Reading a nanobody interface with 5-hydroxyisourate hydrolase

Target, 5-hydroxyisourate hydrolase: MGRLTTHVLDTANGCPAAGMQLRLYRHAEALELLISTETNADGRVDQLLLSDDTFVAGRYQLHFDVAAYFRARGHALAEPAFLDVVTLAFGLADEPHYHVPLLVSPWSYSTYRGS

Starting nanobody binder: EVQLVESGGGLVQPGGSLRLSCAASGFKFLLRFMSWVRQAPGKGLEWIGRIEVQGNTAYNPSLKSLVTISRDNSKNTLYLQMNSLRAEDTATYYCAREVIKYVGDDYTLRSTIDYWGQGTTVTVSS

Co-folded model of the target and the binder:
């Protein structure tokens, strides 16, 4: 019944963040990997991260490989990069759709609960 | 209690095909990575591959052309299809639940197997 989606916008270059690697974890006793995927040309994922039968209320994390993405785009980042892997920790409850976007540059990010 | 019960093993001739099944119970099968591992007589464990929650598969490169892993979440069943079998494919085949998680505090992901089936034996012989 529920769905989880994301959308990554590259605010440094003013475009969707295409080809960014990301991972969804369920936060149980440990962080257990559920999905490893990458953003498409639109900065979205081709398959829903969670949908219907796979949607279970609980604690989750999304990890976005931000430094790797910007390096692949030719940005010269420090070592270590200021933003390396951006982690969003969030809860899924009884809403029908959770949209968890990432707006990101090499030096800042934001997220919000979309609908 | 977590149970993994393999079936479908037996004697098969070289060049033949076989499909193994694994009936899973005691956990939410559709939320778990599942894998197959084999052990030839007198040899160590050899990971065959896994199938992830969304159906994506990863295979041991040396076996990729011989095997296909699939799952039927409505029946809580994991499958291993094997084709063009050879004598060296004689082994005990195990259904396994694979967990990929952070181990320790260093952000290193590691694959572990937290539950094993009892195994089913496949003998490839003329």
């Amino acid at each position: 019944m529920g769905r989880l989606t994301t959308h990554v916008l590259d605010t440094a270059n003013g475009c969707p963040a295409a080809g960014m690697q990301l991972r969804l974890y369920r936060h149980a006793e440990a962080l257990e990997l559920l999905i490893s995927t990458e953003t498409n040309a639109d900065g979205r994922v081709d398959q829903l991260l969670l949908s219907d039968d796979t949607f279970v209320a609980g604690r989750y994390q999304l990890h976005f490989d931000v430094a790797a993405y910007f390096r692949a785009r030719g940005h010269a980042l420090a070592e270590p990069a200021f933003l390396d892997v951006v982690t969003l920790a969030f809860g899924l409850a009884d809403e029908p759709h959770y949209h968890v976007p990432l707006l990101v540059s090499p030096w800042s990010y934001s997220t919000y609960r979309g609908s | 209690e977590v149970q993994l019960v393999e079936s479908g093993g037996g004697l098969v001739q070289p060049g033949g095909s076989l499909r193994l099944s694994c009936a899973a119970s005691g956990f939410k099968f559709l939320l778990r990575f599942m894998s197959w591992v084999r052990q030839a007589p007198g040899k160590g464990l050899e990971w065959i591959g896994r199938i992830e929650v969304q159906g994506n598969t990863a295979y041991n490169p040396s076996l990729k052309s011989l095997v296909t892993i699939s799952r039927d979440n409505s029946k809580n069943t994991l499958y291993l299809q094997m084709n063009s079998l050879r004598a060296e494919d004689t082994a005990t085949y195990y259904c396994a639940r694979e967990v990929i998680k952070y181990v320790g505090d260093d952000y290193t992901l590691r694959s572990t197997i937290d539950y094993w089936g009892q195994g089913t034996t496949v003998t490839v012989s003329s």

The site centres on the target strand from Leu31 to Ile35. The binder's CDR3 pairs with this strand and reaches target Tyr25, CDR1 spans from the strand to target Asp53, Thr54 and Val56, and CDR2 meets target Ile35, Gln47 and Leu48. Numbering is sequential along each chain, with no antibody scheme. All structures and changes in binding here are computed rather than measured. Each mutant is made from the current lead, initially the starting design, and compared with it.

1. Is there any binding penalty from L31Y/I100M/L109W? Yes, a penalty is predicted. Originally, binder Leu31 rests on target Thr54 and Val56, Ile100 pairs backbones with target Leu33, and Leu109 lies against target Tyr25. The mutant cannot be placed reliably, so its contacts offer no explanation.

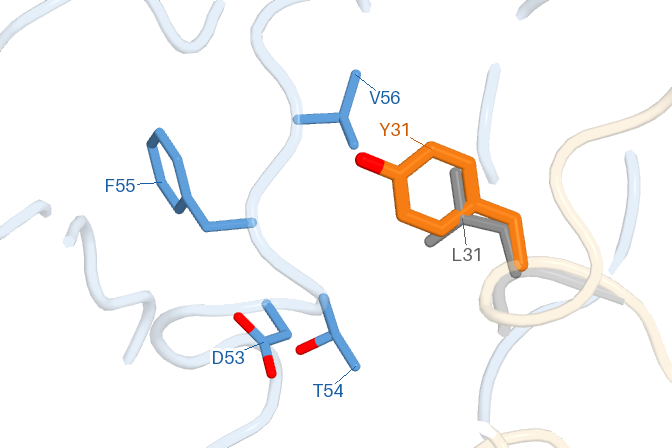
L31Y overlaid on the earlier pose near target Thr54 and Val56, with the old side chain gray, the new one orange and target residues blue. Dashes in these pictures mark polar contacts in a single prediction; the text counts only contacts that most of the models share.

2. Might L30A/F33W/K101T bind more poorly? No, predicted binding is similar, and the current lead stays. Binder Trp33 keeps its contact with target Leu33 but trades packing against target Leu34 for a hydrogen bond to its backbone. Binder Ala30 only grazes target Asp53 and Thr54, where leucine packed, and position 101 remains peripheral.

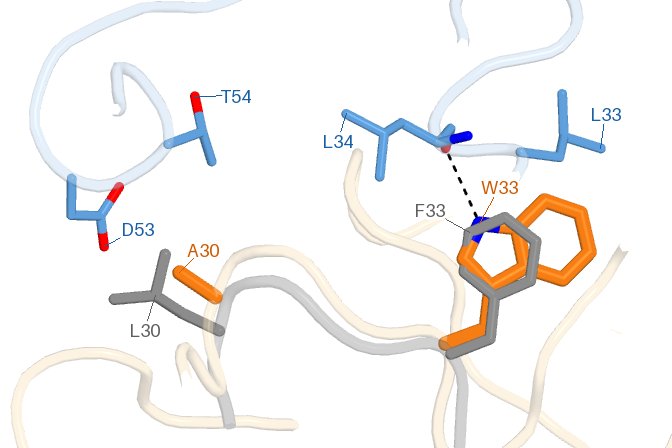
F33W and L30A with target Leu33, Leu34, Asp53 and Thr54.

3. How does Q54M/K101H alter the interaction? It is predicted to weaken it. Binder Gln54 had rested against target Ile35 and Gln47 and hydrogen-bonded to the backbone of target Leu48, while Lys101 hardly reached the target. Losing the amide may matter, but with two mutations and no dependable pose, that is conjecture.

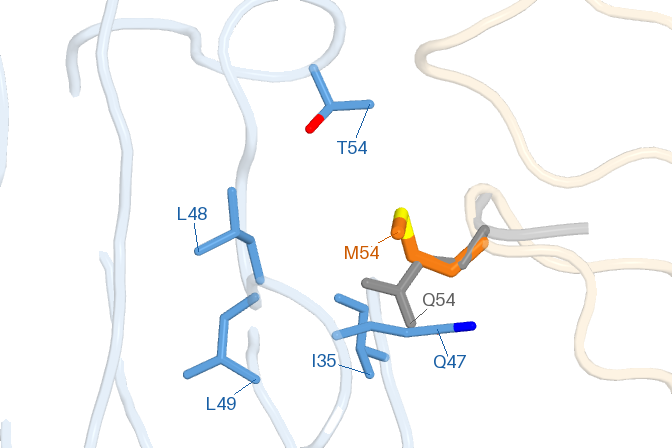
Q54M with target Ile35, Gln47 and Leu48.

4. Is L30A alone beneficial, detrimental or neutral? Beneficial, by prediction, and it becomes the current lead. The smaller CDR1 residue keeps target Asp53 but releases Thr54, while binder Lys101 gains contact with target Glu32. Leucine's bulk seems unnecessary here, and the companion mutations in mutant 2 may have masked the benefit.

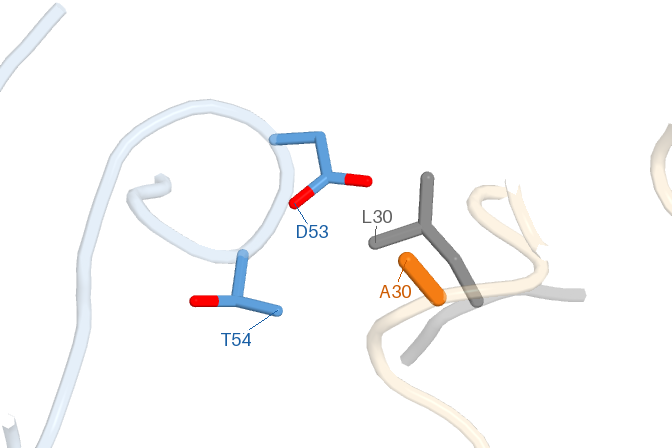
L30A beside target Asp53 and Thr54.

5. Would F33L compromise the binder's hold? Probably not; the modelled hold is about the same, and the mutation is set aside. Binder position 33 keeps target Leu34 but loses target Leu33. Binder Glu52 gains hydrogen bonds to target Ser36, perhaps offsetting losses that include the salt bridge from binder Arg32 to target Glu32.

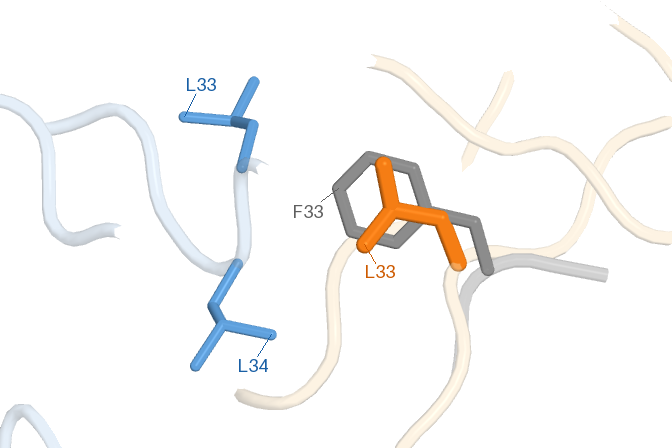
F33L against target Leu33 and Leu34.

6. Does V99L/I100V carry a binding penalty? Yes, one is predicted. Both CDR3 positions keep their partners, target Glu32 and Leu33, but binder Arg32 and Lys101 lose contact with that glutamate. Even conservative swaps may shift their neighbours, though this pair alone cannot show which mutation is responsible.

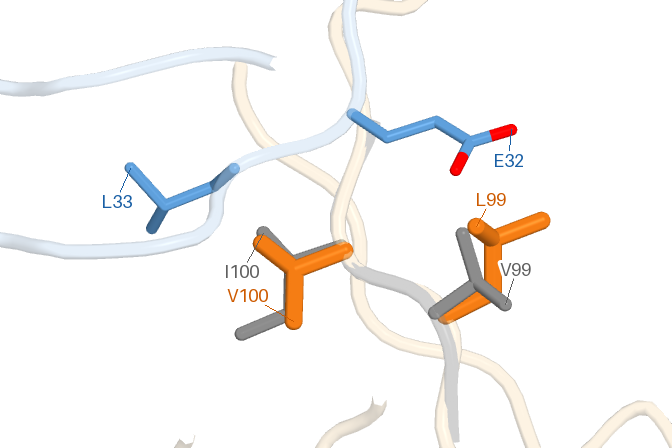
V99L/I100V along target Glu32 and Leu33.

7. Might Y102L be expected to bind more poorly? No, it is predicted to bind far better and becomes the current lead. Like the tyrosine, binder Leu102 lies against target Tyr25 and Leu31 and pairs backbones with the latter. Binder Tyr107 now reaches target Val85. A compact aliphatic side chain may fit this hydrophobic patch more comfortably, although the contacts hardly explain so large a gain.

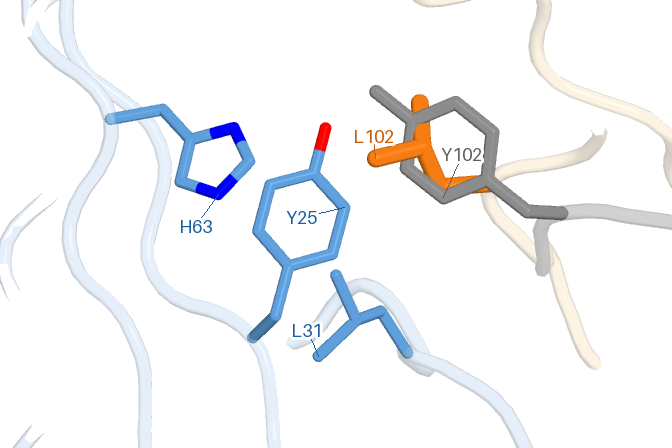
Y102L among target Tyr25, Leu31 and His63.

8. What does Q54Y do to the interaction? The computed interaction is diminished. Binder Tyr54 preserves the packing on target Ile35 and Gln47 and the bond to the Leu48 backbone, but lacks the hydrogen bond to Gln47 that glutamine makes in the current lead. The flexible amide seems better suited to these polar partners.

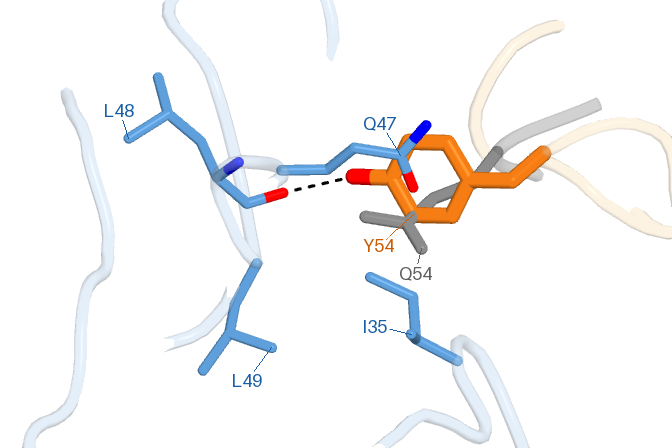
Q54Y with target Ile35, Gln47 and Leu48.

9. Which describes I100V: beneficial, detrimental or neutral? Neutral, as modelled, so the current lead stays. Valine keeps both the backbone hydrogen bond and the packing with target Leu33, and the binder's Arg32 salt bridge disappears at no evident cost. This points to V99L as the likelier problem in mutant 6, though the background differs.

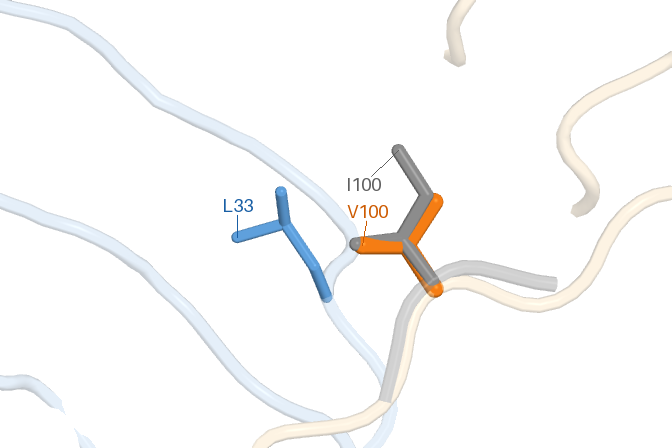
I100V beside target Leu33.

10. Would I100R/D106P/L109H loosen the binder's hold? Unlikely; it is predicted to tighten, and all three mutations are carried forward. Binder Arg100 keeps isoleucine's contacts with target Leu33, and Pro106 meets target Val85, where aspartate had no stable partner. Binder His109 retains packing on target Tyr25, adds a hydrogen bond to it and reaches target Leu33. Binder Tyr107 also gains target Asp65 and Asp84. The broader CDR3 footprint plausibly helps, but no single mutation can take the credit.

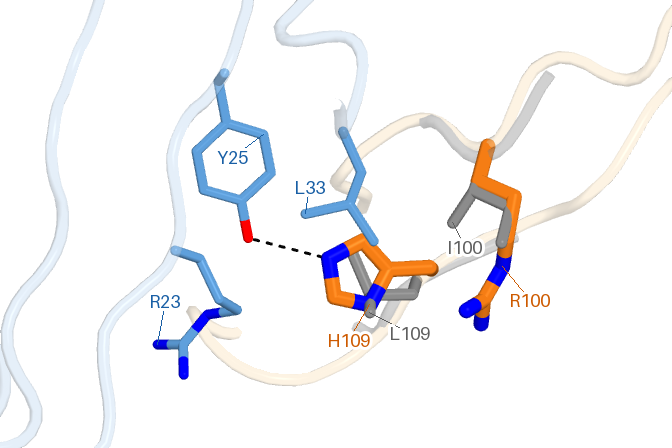
I100R and L109H with target Arg23, Tyr25 and Leu33.

11. Any binding penalty from R100V? None is predicted, and no bonus either, so Arg100 stays. Backbone pairing and packing with target Leu33 persist, although binder Tyr107 and His109 lose some packing. Position 100 appears to depend more on its backbone than on a charge.

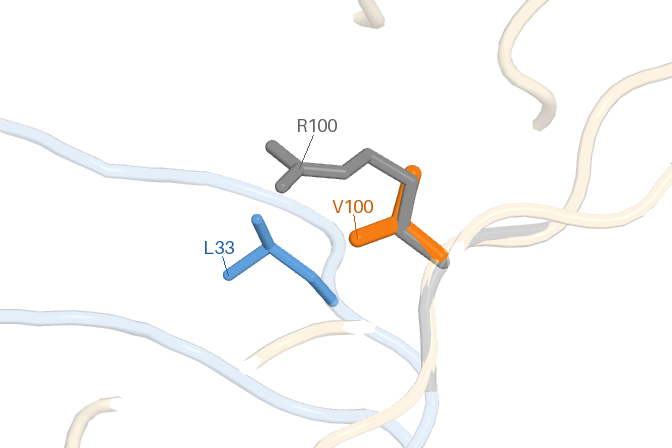
R100V beside target Leu33.

12. Might L102E bind more poorly? Yes, far poorer binding is expected. Binder Glu102 keeps leucine's contacts with target Tyr25 and Leu31, so the likely cause is chemical: a carboxylate gives up favourable hydration to sit against these largely nonpolar side chains.

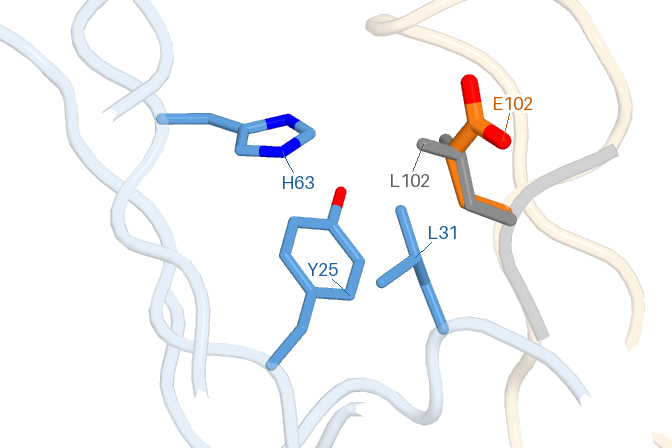
L102E among target Tyr25, Leu31 and His63.

13. How does L31Q/Y107H change the interaction? The predicted interaction is enhanced, making this the current lead. Binder Leu31 had only packed against target Arg26, Leu34, Thr54 and Val56. Gln31 keeps the last two and hydrogen-bonds to target Arg26, Tyr60 and the Thr54 backbone. Binder His107 gives up tyrosine's contacts with target Asp84 and Val85 for hydrogen bonds to target Arg23 and Asp65. Both seem to match polar surroundings, but their contributions cannot be separated.

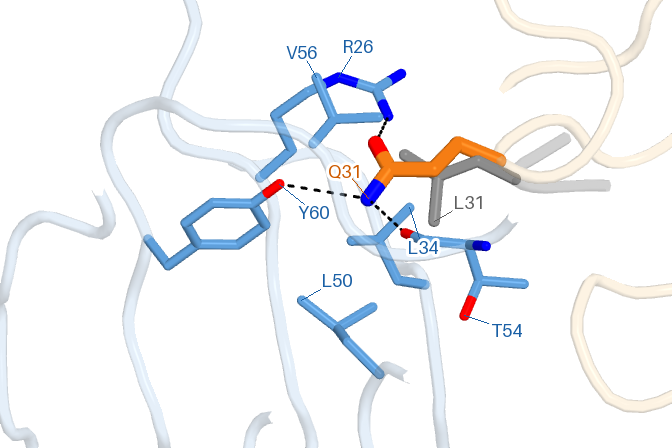
L31Q among target Arg26, Thr54, Val56 and Tyr60.

14. Is P106F beneficial, detrimental or neutral? It is computed to be neutral, and proline stays. Binder Phe106 still touches target Val85, adds target Thr87 and bonds through its backbone to target Arg23. Extra contacts need not improve predicted binding; here they may merely offset the loss of proline's rigidity.

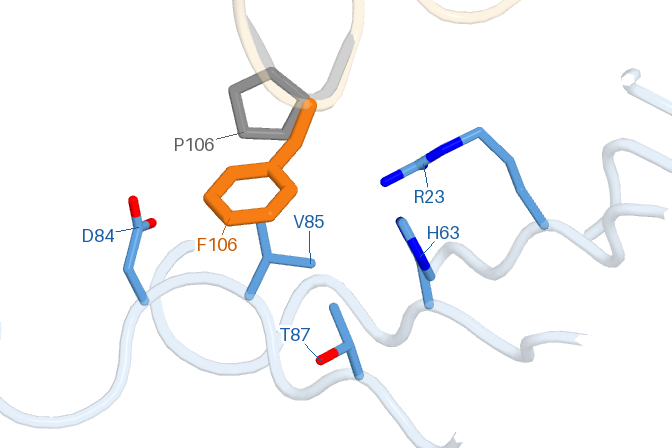
P106F near target Arg23, Val85 and Thr87.

15. Would F33R compromise the hold on the target? Yes, a weaker hold is predicted. Binder Phe33 covers target Leu33 and Leu34, whereas arginine finds no lasting partner, and its CDR1 neighbours lose contacts too. Since leucine is tolerated here, as is tryptophan in combination, the patch seems to need a hydrophobic cover.

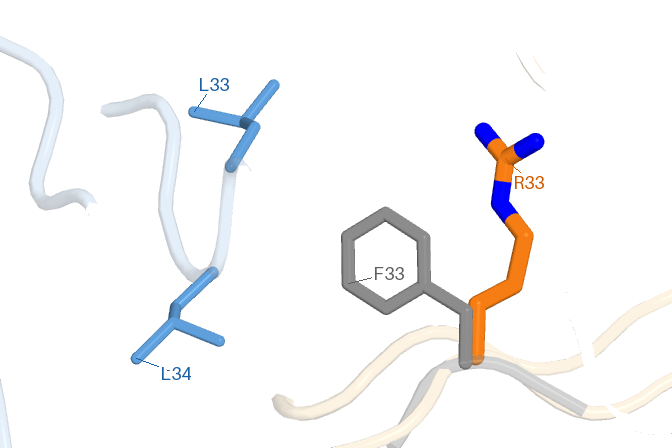
F33R with target Leu33 and Leu34.

16. Is there a penalty from L102E in the current lead, which now carries Gln31 and His107? Yes, predicted binding falls. Binder Glu102 keeps target Tyr25 and the backbone bond to target Leu31, but no longer packs against that leucine. Charge again appears ill suited to this patch.

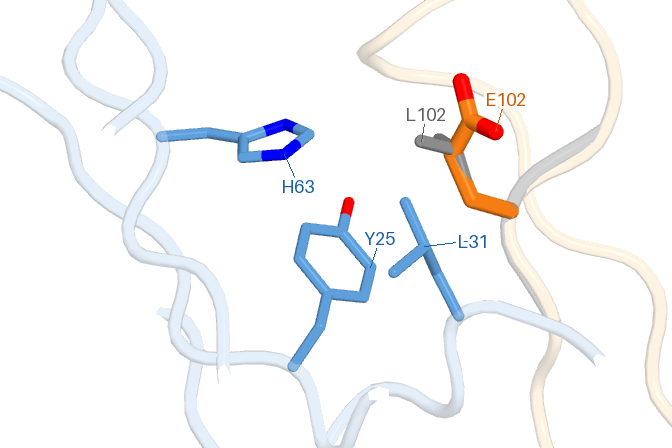
L102E with target Tyr25, Leu31 and His63.

17. Might the uncharged L102T bind more poorly? Yes, poorer binding is expected. Threonine retains the contacts with target Tyr25 and Leu31, while CDR1 contacts rearrange. Being smaller and more polar than leucine, it probably covers the patch less well, so avoiding charge seems insufficient.

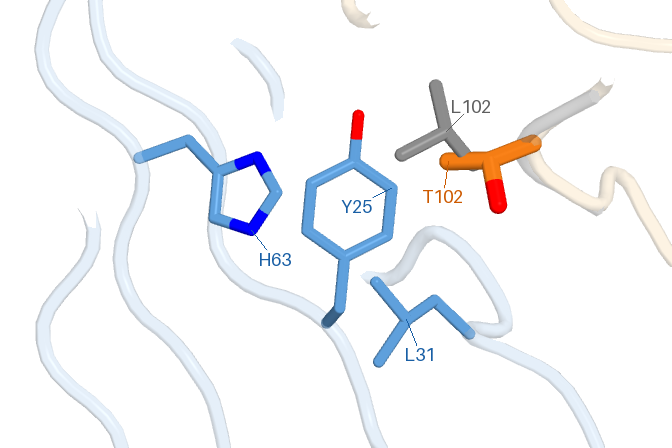
L102T among target Tyr25, Leu31 and His63.

18. How does H107W/H109S alter the interaction? The modelled interaction is greatly diminished. Binder Trp107 rests on target Asp84 and Val85, abandoning histidine's hydrogen bonds to target Arg23 and Asp65. Binder Ser109, probably too short, loses target Tyr25 and Leu33. Either loss could dominate, and CDR1 sheds contacts as well.

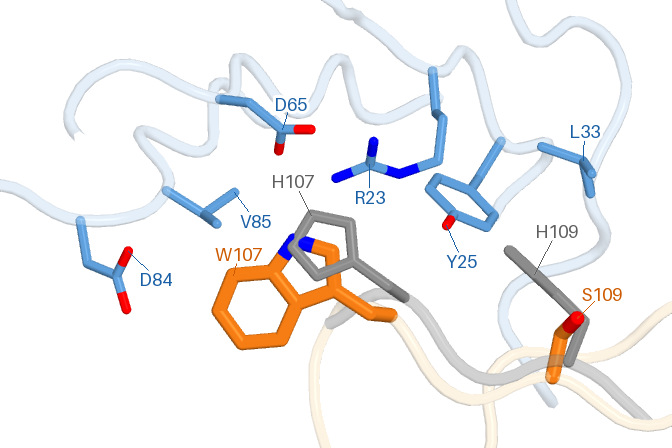
H107W/H109S with target Arg23, Tyr25, Leu33, Asp65, Asp84 and Val85.

The best design overall is mutant 13, which carries L30A/L31Q/I100R/Y102L/D106P/Y107H/L109H and is predicted to bind far better than the start.

Its sequence: EVQLVESGGGLVQPGGSLRLSCAASGFKFAQRFMSWVRQAPGKGLEWIGRIEVQGNTAYNPSLKSLVTISRDNSKNTLYLQMNSLRAEDTATYYCAREVRKLVGDPHTHRSTIDYWGQGTTVTVSS

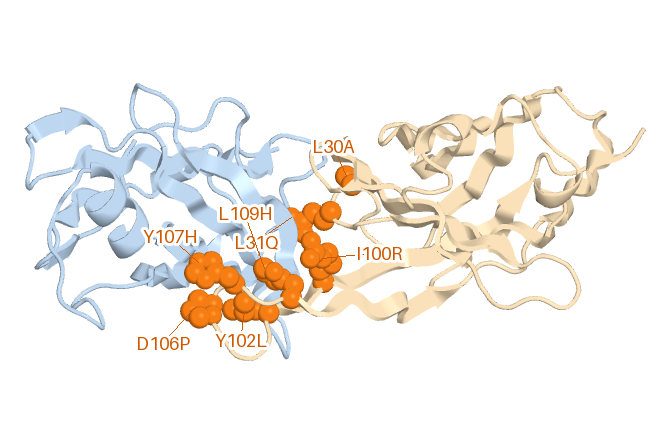
The whole final complex, with the target pale blue, the binder pale orange and side chains that differ from the start as orange spheres.

The predictions favour a binder whose CDR3 pairs its backbone, at positions 100 and 102, with target Leu33 and Leu31. The clearest side-chain preference is leucine at binder position 102, ahead of bulky tyrosine, small polar threonine and charged glutamate. Binder position 33 does best with a hydrophobic residue over target Leu33 and Leu34, position 54 with glutamine beside target Gln47 and Leu48, and position 30 with alanine rather than leucine.

Around that core, the predictions favour side chains that both pack and hydrogen-bond: binder Gln31 toward target Arg26 and Tyr60, His107 toward target Arg23 and Asp65, and His109 toward target Tyr25, although the evidence for each comes from combined mutations. Binder position 100 accepts isoleucine, valine or arginine, and 106 accepts proline or phenylalanine. The changes to avoid are charge on the hydrophobic patches at binder positions 33 and 102, replacing both histidines with residues that lose their hydrogen bonds and, more tentatively, enlarging binder Val99.